An arginine at the end of a helix is the most distinctive residue of this site on the target, a reverse transcriptase-like protein. It offers both a charged tip and a long aliphatic stem, and it leads into a loop within reach of the binder, a nanobody. Every structure here is computed, and every gain, loss or tie is an estimate rather than a measurement.

Target sequence: MRLVLYADGAARGNPGPAGAGAVLYDEKGKLLAELAHPLGRATNNVAEYSALILGLEEAKRRGATAVDVRMDSLLVVQQMRGLWRIKHPGLVPLALRAGQLLASFPEREIHHVPREENSAADELSNRAIDEGEITA

Starting nanobody: QVQLQESGGGLVQPGGSLRLSCAASGFTVSDYTMSWVRQAPGEGREWVSDITWFFGITFYADSVKGRFTIARDNVKNTLYLLMDSLKSDDTAVYYCARADGPDDDEEPPGRHWGQGTQVTVSS

Here is the predicted structure of the unmutated complex.
């Protein structure tokens, strides 16, 4: 089963109130899941990695054997491709977790997409921030 | 000194197979993300495949997915590209490349390139 994952992290400030958003589709474009998770205070890049992990964990729970990840964070895409090093201590444990998840799928892709092609995940990450602020 | 030497190219008919090799010296291939990149006549370089230094995660361009396999042999310190179901569009010079360990800041990474090996797919 091949799933398409759009993921986006948002932070209001760097660091600031942050949220993770992820959307899963099947390969025919049918919406399977919309995920939003507040992160408390985090940096933009921590939020991006947290969103990737959130989506990959759900894809794995659903029994996906192939995942096509799409994100508007060039840093996360390049680091998961192994092309950029992960030097920031706050990102290392998240990148290791995301890498383990990616490696666990028999097939995987990860692509950078323009921000306007990631609007559904972006809306969920911002909703996560708003809902977290209401309950705090 | 970092050196990359590609071999295994040649003339093959459509539907044929080839195995490209990239012998590395001056570093251990498993310590770096390694790539295959190709360049057809009159075209820019087109990325083909990566294998990451961590976990050995493989990635493929859509144009080769399902037909090409990237692999590494740590004993021989060699990167491979196994090419099946070759098409005329696969005709290019194929380069092996090593990522030089980019900063997670703003700096774009450097790469070390081999000399290339010609693959020609024609009847």
């Amino acid at each position: 089963m091949r799933l398409v994952l759009y993921a986006d992290g948002a932070a209001r400030g760097n660091p600031g109130p942050a949220g993770a958003g992820a959307v899963l589709y099947d390969e025919k474009g049918k919406l399977l899941a919309e995920l939003a998770h507040p992160l408390g205070r985090a940096t933009n890049n921590v939020a991006e990695y947290s969103a990737l992990i959130l989506g990959l964990e759900e894809a794995k729970r659903r029994g996906a054997t192939a995942v096509d990840v799409r994100m508007d964070s060039l840093l996360v895409v390049q680091q998961m491709r192994g092309l950029w090093r992960i030097k920031h201590p706050g990102l290392v444990p998240l990148a290791l977790r995301a890498g383990q998840l990616l490696a666990s799928f028999p097939e995987r892709e990860i692509h950078h997409v323009p921000r306007e092609e990631n609007s559904a995940a972006d809306e969920l990450s911002n909703r996560a921030i708003d809902e977290g602020e209401i309950t705090a | 000194q970092v050196q990359l030497q590609e071999s295994g190219g040649g003339l093959v008919q459509p539907g044929g197979s080839l195995r490209l090799s990239c012998a590395a010296s001056g570093f251990t291939v498993s310590d770096y993300t390694m790539s295959w990149v190709r360049q057809a006549p009159g075209e820019g370089r087109e990325w083909v495949s990566d294998i990451t230094w961590f976990f050995g995660i493989t990635f493929y361009a859509d144009s080769v997915k399902g037909r090409f396999t990237i692999a590494r042999d740590n004993v021989k310190n060699t990167l491979y590209l196994l090419m099946d179901s070759l098409k005329s569009d696969d005709t290019a010079v194929y380069y092996c490349a090593r990522a030089d360990g980019p900063d997670d800041d703003e700096e774009p990474p450097g790469r070390h390139w081999g000399q290339g090996t010609q693959v020609t797919v024609s009847s």

Numbering runs sequentially along each chain, without an antibody scheme. The arginine is target R81, which forms a salt bridge with binder D50 and lies against binder W47, T52 and F59.

## Variant 1: F55->V and P102->V

Binder F55, in CDR2, rests on target helix residues G99 and Q100, while P102, in CDR3, touches target loop residues L83 and W84. With both changed to valine, predicted binding goes up sharply, and both edits carry forward.

V55 keeps the same partners, and V102 forms backbone hydrogen bonds with target L83 and R85. Binder F54 gains target I86, D103 pairs with target K87, and D104 reaches target W84, though I57 loses target A103. Replacing proline frees a backbone NH, which plausibly helps the loops pair, but neither edit can be credited alone.

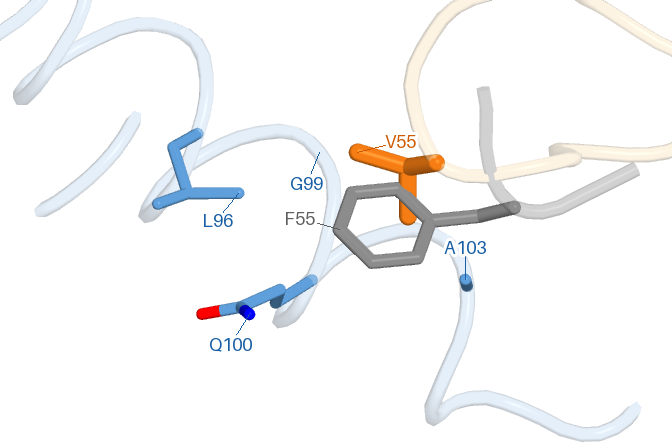
F55->V beside target L96, G99, Q100 and A103, with the old side chain gray, the new one orange and target residues blue. The close-ups each come from a single predicted structure, whose polar contacts are dashed; the discussion ignores those that don't recur across predictions.

## Variant 2: F54->Y

Binder F54, in CDR2, sits among target M80, I86, A95 and L96. The tyrosine variant is predicted to be looser than the best design so far, so F54 stays.

Y54 hydrogen-bonds to the backbone of target Q79 and M80 and still touches M80, but loses the other hydrophobic partners. Satisfying the hydroxyl probably costs more in packing than it returns.

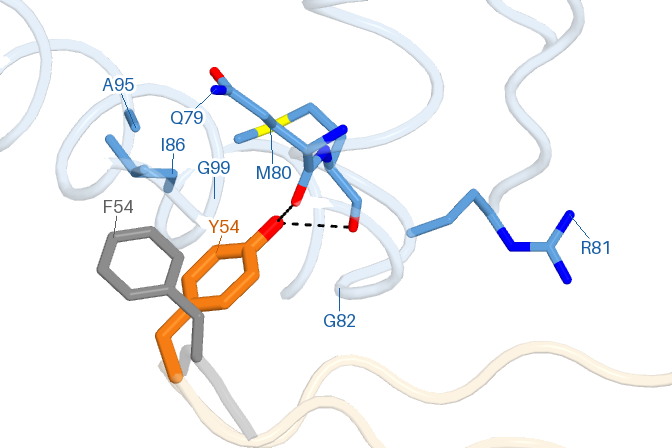
F54->Y among target Q79, M80, I86 and A95.

## Variant 3: T52->I

Binder T52, in CDR2, lies against target R81 and G82. According to the prediction, isoleucine makes the binder far worse at holding the target, and the edit is dropped.

The complex cannot be modelled reliably, so there are no new contacts to read. A larger side chain without a hydroxyl may fit poorly so close to the target backbone.

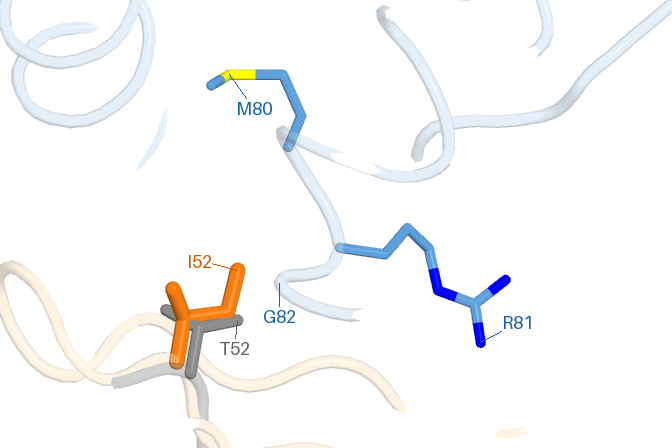
T52->I beside target M80, R81 and G82.

## Variant 4: F59->I

Binder F59, in CDR2, spans target R81 and the strand residues R108 and I110. With isoleucine here, computed binding falls steeply, and F59 is retained.

The variant has no trustworthy placement on the target. A flat ring stacks well against arginines, and a branched aliphatic group probably cannot supply that surface.

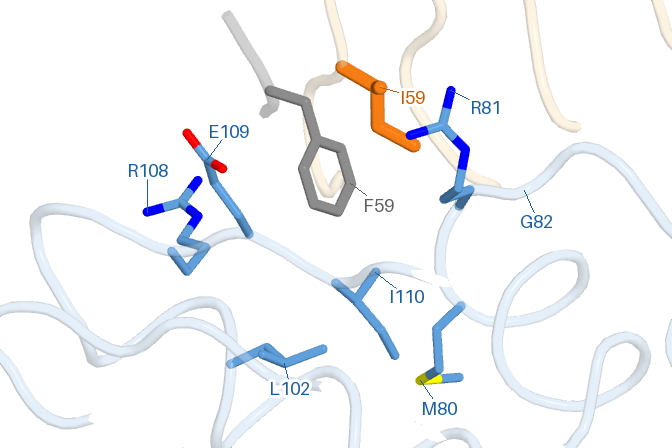
F59->I among target R81, R108, E109 and I110.

## Variant 5: F59->D

The same binder ring, against target R81, R108 and I110, now becomes aspartate. This variant is expected to be much looser than the best design so far and is set aside.

Its binding geometry is uncertain. Although a carboxylate could in principle pair with either arginine, charge apparently cannot replace the ring's packing.

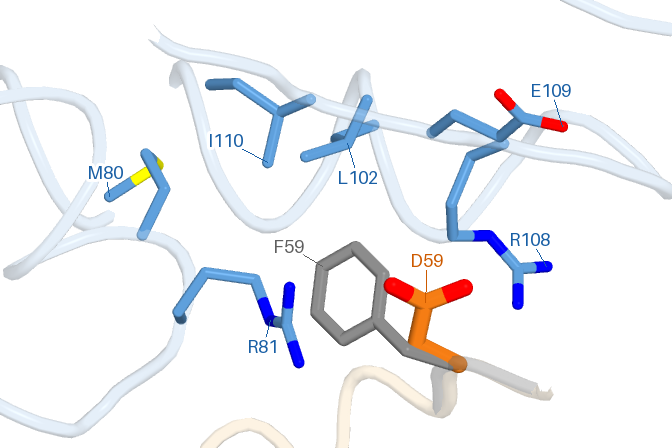
F59->D laid onto the earlier design's pose, near target R81, R108 and I110.

## Variant 6: V55->A

Binder V55 covers target G99 and Q100. The prediction is that alanine leaves the binder worse at holding the target, so valine remains.

A55 only grazes target G99 and A103, and neighbouring binder F54 loses target I86 and A95. Glycine leaves a hollow on a helix surface, which valine seems to fill while also steadying F54.

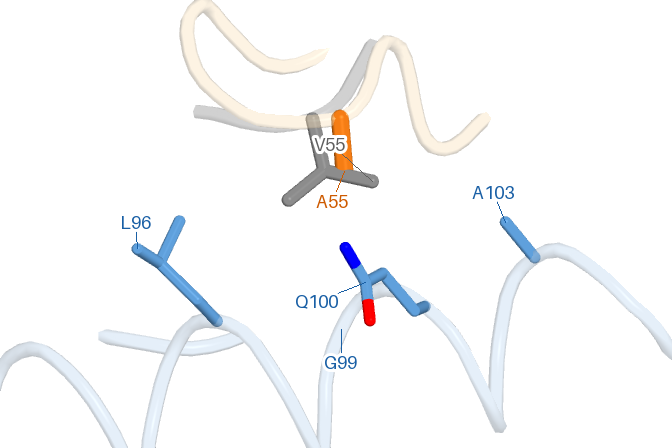
V55->A facing target L96, G99, Q100 and A103.

## Variant 7: D103->G

Binder D103, in CDR3, forms salt bridges with target R85 and K87 and leans on the lysine. With glycine, predicted binding stays put, and the edit is not adopted.

G103 just brushes target W84. The salt bridges disappear, as does binder V102's backbone bond to target R85, while binder T33 gains packing against target G82. The contacts do not readily explain the tie, though exposed ion pairs are often worth little.

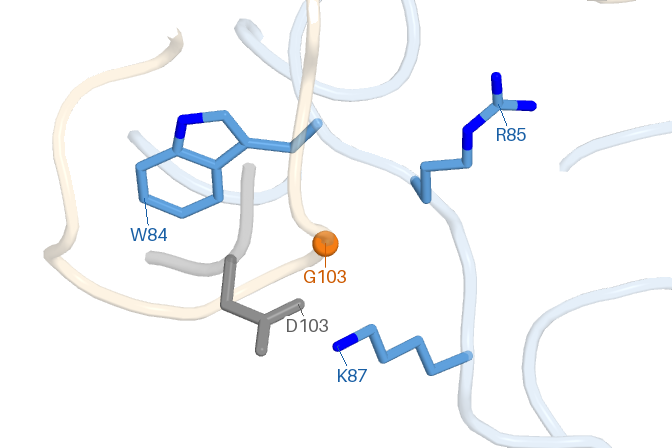
D103->G near target W84, R85 and K87.

## Variant 8: D103->E

Binder D103, paired with target R85 and K87, is lengthened by one methylene. The variant is modelled as on par with the best design so far, which keeps aspartate.

E103 preserves both salt bridges and the packing against K87. These flexible partners presumably accommodate either length.

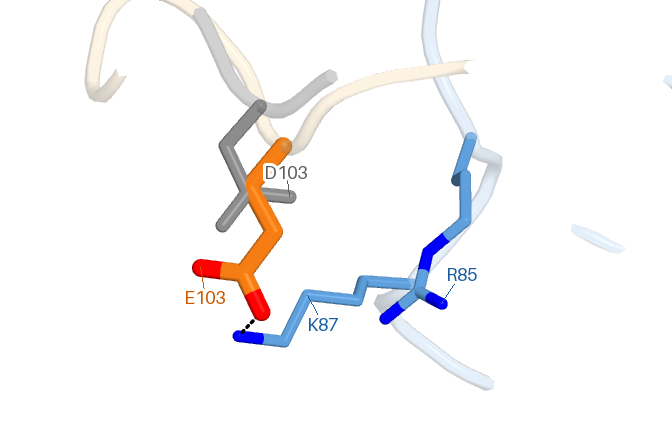
D103->E beside target R85 and K87.

## Variant 9: D104->E

Binder D104, in CDR3, touches target W84. According to the prediction, glutamate makes the binder better at holding the target, and the edit carries forward.

E104 touches the same tryptophan, so the contacts leave the gain unexplained. The extra methylene may meet the indole more comfortably while letting the charge stay in water.

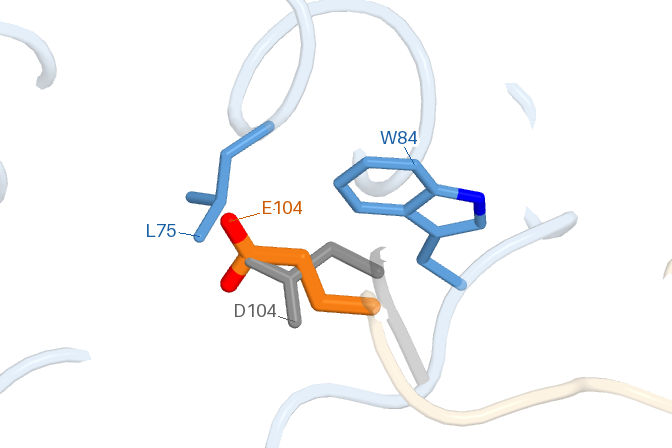
D104->E near target L75 and W84.

## Variant 10: F59->S

Binder F59, now contacting target R81, R108, E109 and I110, is replaced with serine. Computed binding drops a long way, and the edit is discarded.

No dependable complex emerges. A small polar side chain would probably leave the space between the target's helix and strand unfilled.

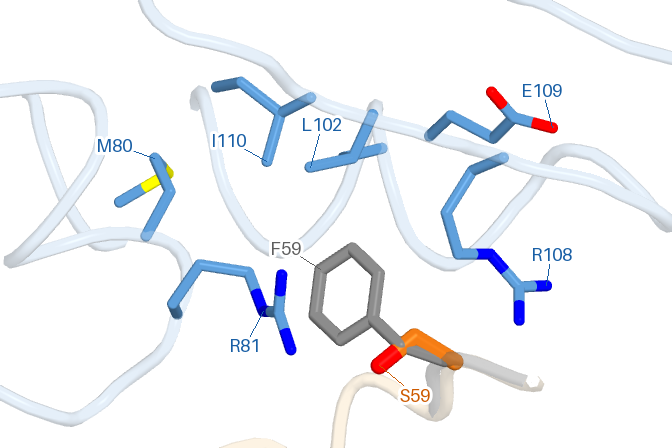
F59->S laid onto the earlier design's pose, near target R81, R108, E109 and I110.

## Variant 11: G101->A

Binder G101, in CDR3, hydrogen-bonds through its backbone to target R85. The alanine variant is predicted to be tighter than the best design so far and takes its place.

A101 keeps that bond and adds packing against target W84 and R85. The methyl group likely fills a small gap, and it may also make the loop less floppy.

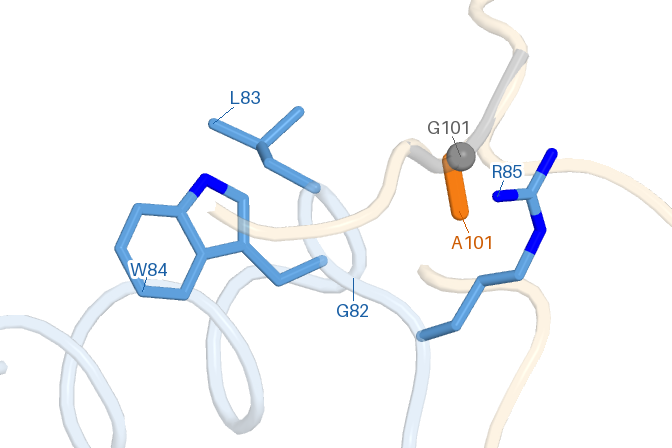
G101->A beside target G82, L83, W84 and R85.

## Variant 12: F59->I

With E104 and A101 in place, isoleucine again replaces binder F59 against target R81, R108, E109 and I110. The prediction has the binder holding the target far less well, so F59 stays.

The binder's position is again uncertain. The CDR3 edits apparently cannot compensate for losing this ring.

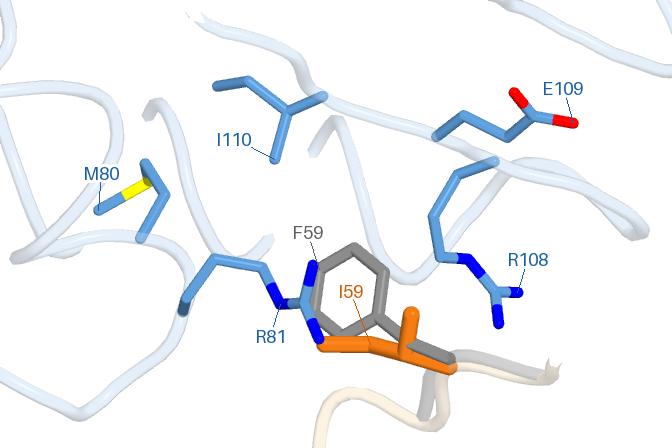
F59->I laid onto the earlier design's pose, near target M80, R81, R108 and I110.

## Variant 13: F59->L

Binder F59, between target R81 and the strand from R108 to I110, becomes leucine. Predicted binding goes down heavily, and the edit is not kept.

The binder shifts, and L59 touches only target R81. Binder D50 loses its salt bridge to R81, and T33 and T52 lose their contacts with target G82. Instead, T33 meets target L83 and hydrogen-bonds to the R81 backbone, while binder W53 bonds to the backbone of target M80. Hydrophobicity alone seems insufficient: the ring probably sets the register of the surrounding interface.

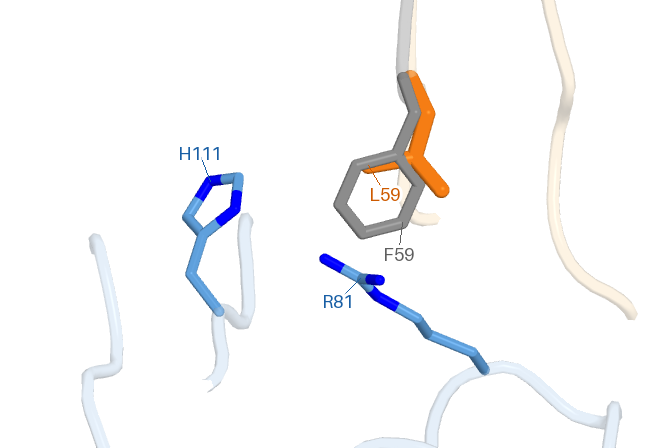
F59->L near target R81 and H111, with the old binder laid onto the variant's pose.

## Variant 14: A101->P

Binder A101 rests against target W84 and R85, with a backbone hydrogen bond to the latter. The proline variant is expected to roughly match the best design so far, and alanine stays.

P101 retains both interactions with R85 but loses W84. Added rigidity may offset the lost packing.

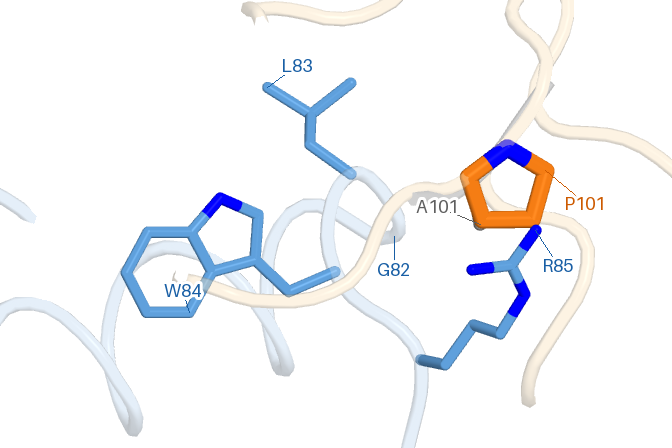
A101->P beside target L83, W84 and R85.

## Variant 15: T33->R and V55->L

Binder T33, in CDR1, hydrogen-bonds to the backbone of target G82, and V55 sits on target G99 and Q100. According to the prediction, these edits together make the binder far worse at holding the target, and neither is kept.

The model offers no reliable arrangement. Both edits add bulk near the target backbone, and either or both could be responsible.

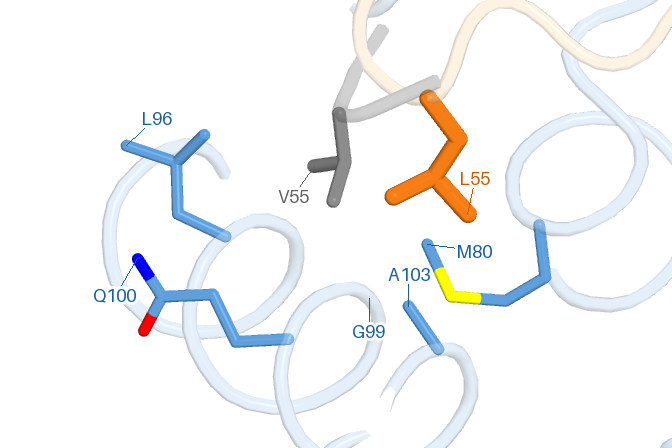
V55->L among target M80, L96, G99, Q100 and A103.

## The best design and what the target wants

The best design overall is variant 11, which carries F55->V, G101->A, P102->V and D104->E. It is predicted to bind far better than the start, and its interface is modelled with confidence.

Final nanobody: QVQLQESGGGLVQPGGSLRLSCAASGFTVSDYTMSWVRQAPGEGREWVSDITWFVGITFYADSVKGRFTIARDNVKNTLYLLMDSLKSDDTAVYYCARADAVDEDEEPPGRHWGQGTQVTVSS

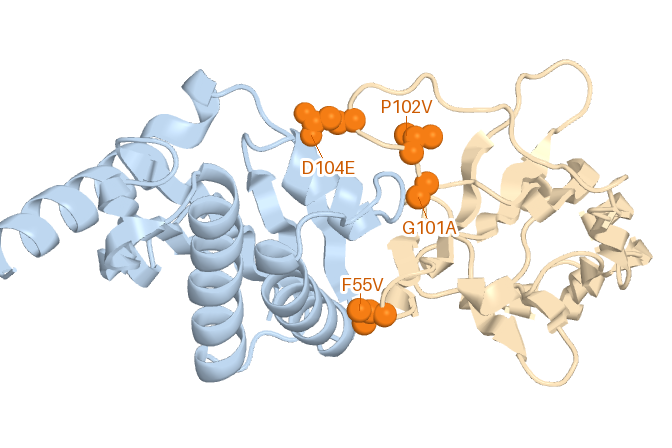
The whole final complex, with the target pale blue, the binder pale orange and side chains that differ from the start as orange spheres.

The predictions favor a closely fitted CDR2. Binder position 59 wants phenylalanine between target R81 and the strand, supported by D50 pairing with R81 and T58 hydrogen-bonding to target R108. Binder position 52 suits a compact threonine, 54 a ring without a hydroxyl, and 55 a valine over target G99.

In CDR3, they favor a backbone that pairs with target L83 and R85, as V102 does, together with alanine or proline at 101 and glutamate at 104, beside target W84. Binder position 103 is tolerant despite its salt bridges. The changes to avoid are aliphatic or small polar replacements at 59, isoleucine at 52, tyrosine at 54, alanine at 55, and arginine at 33 combined with leucine at 55.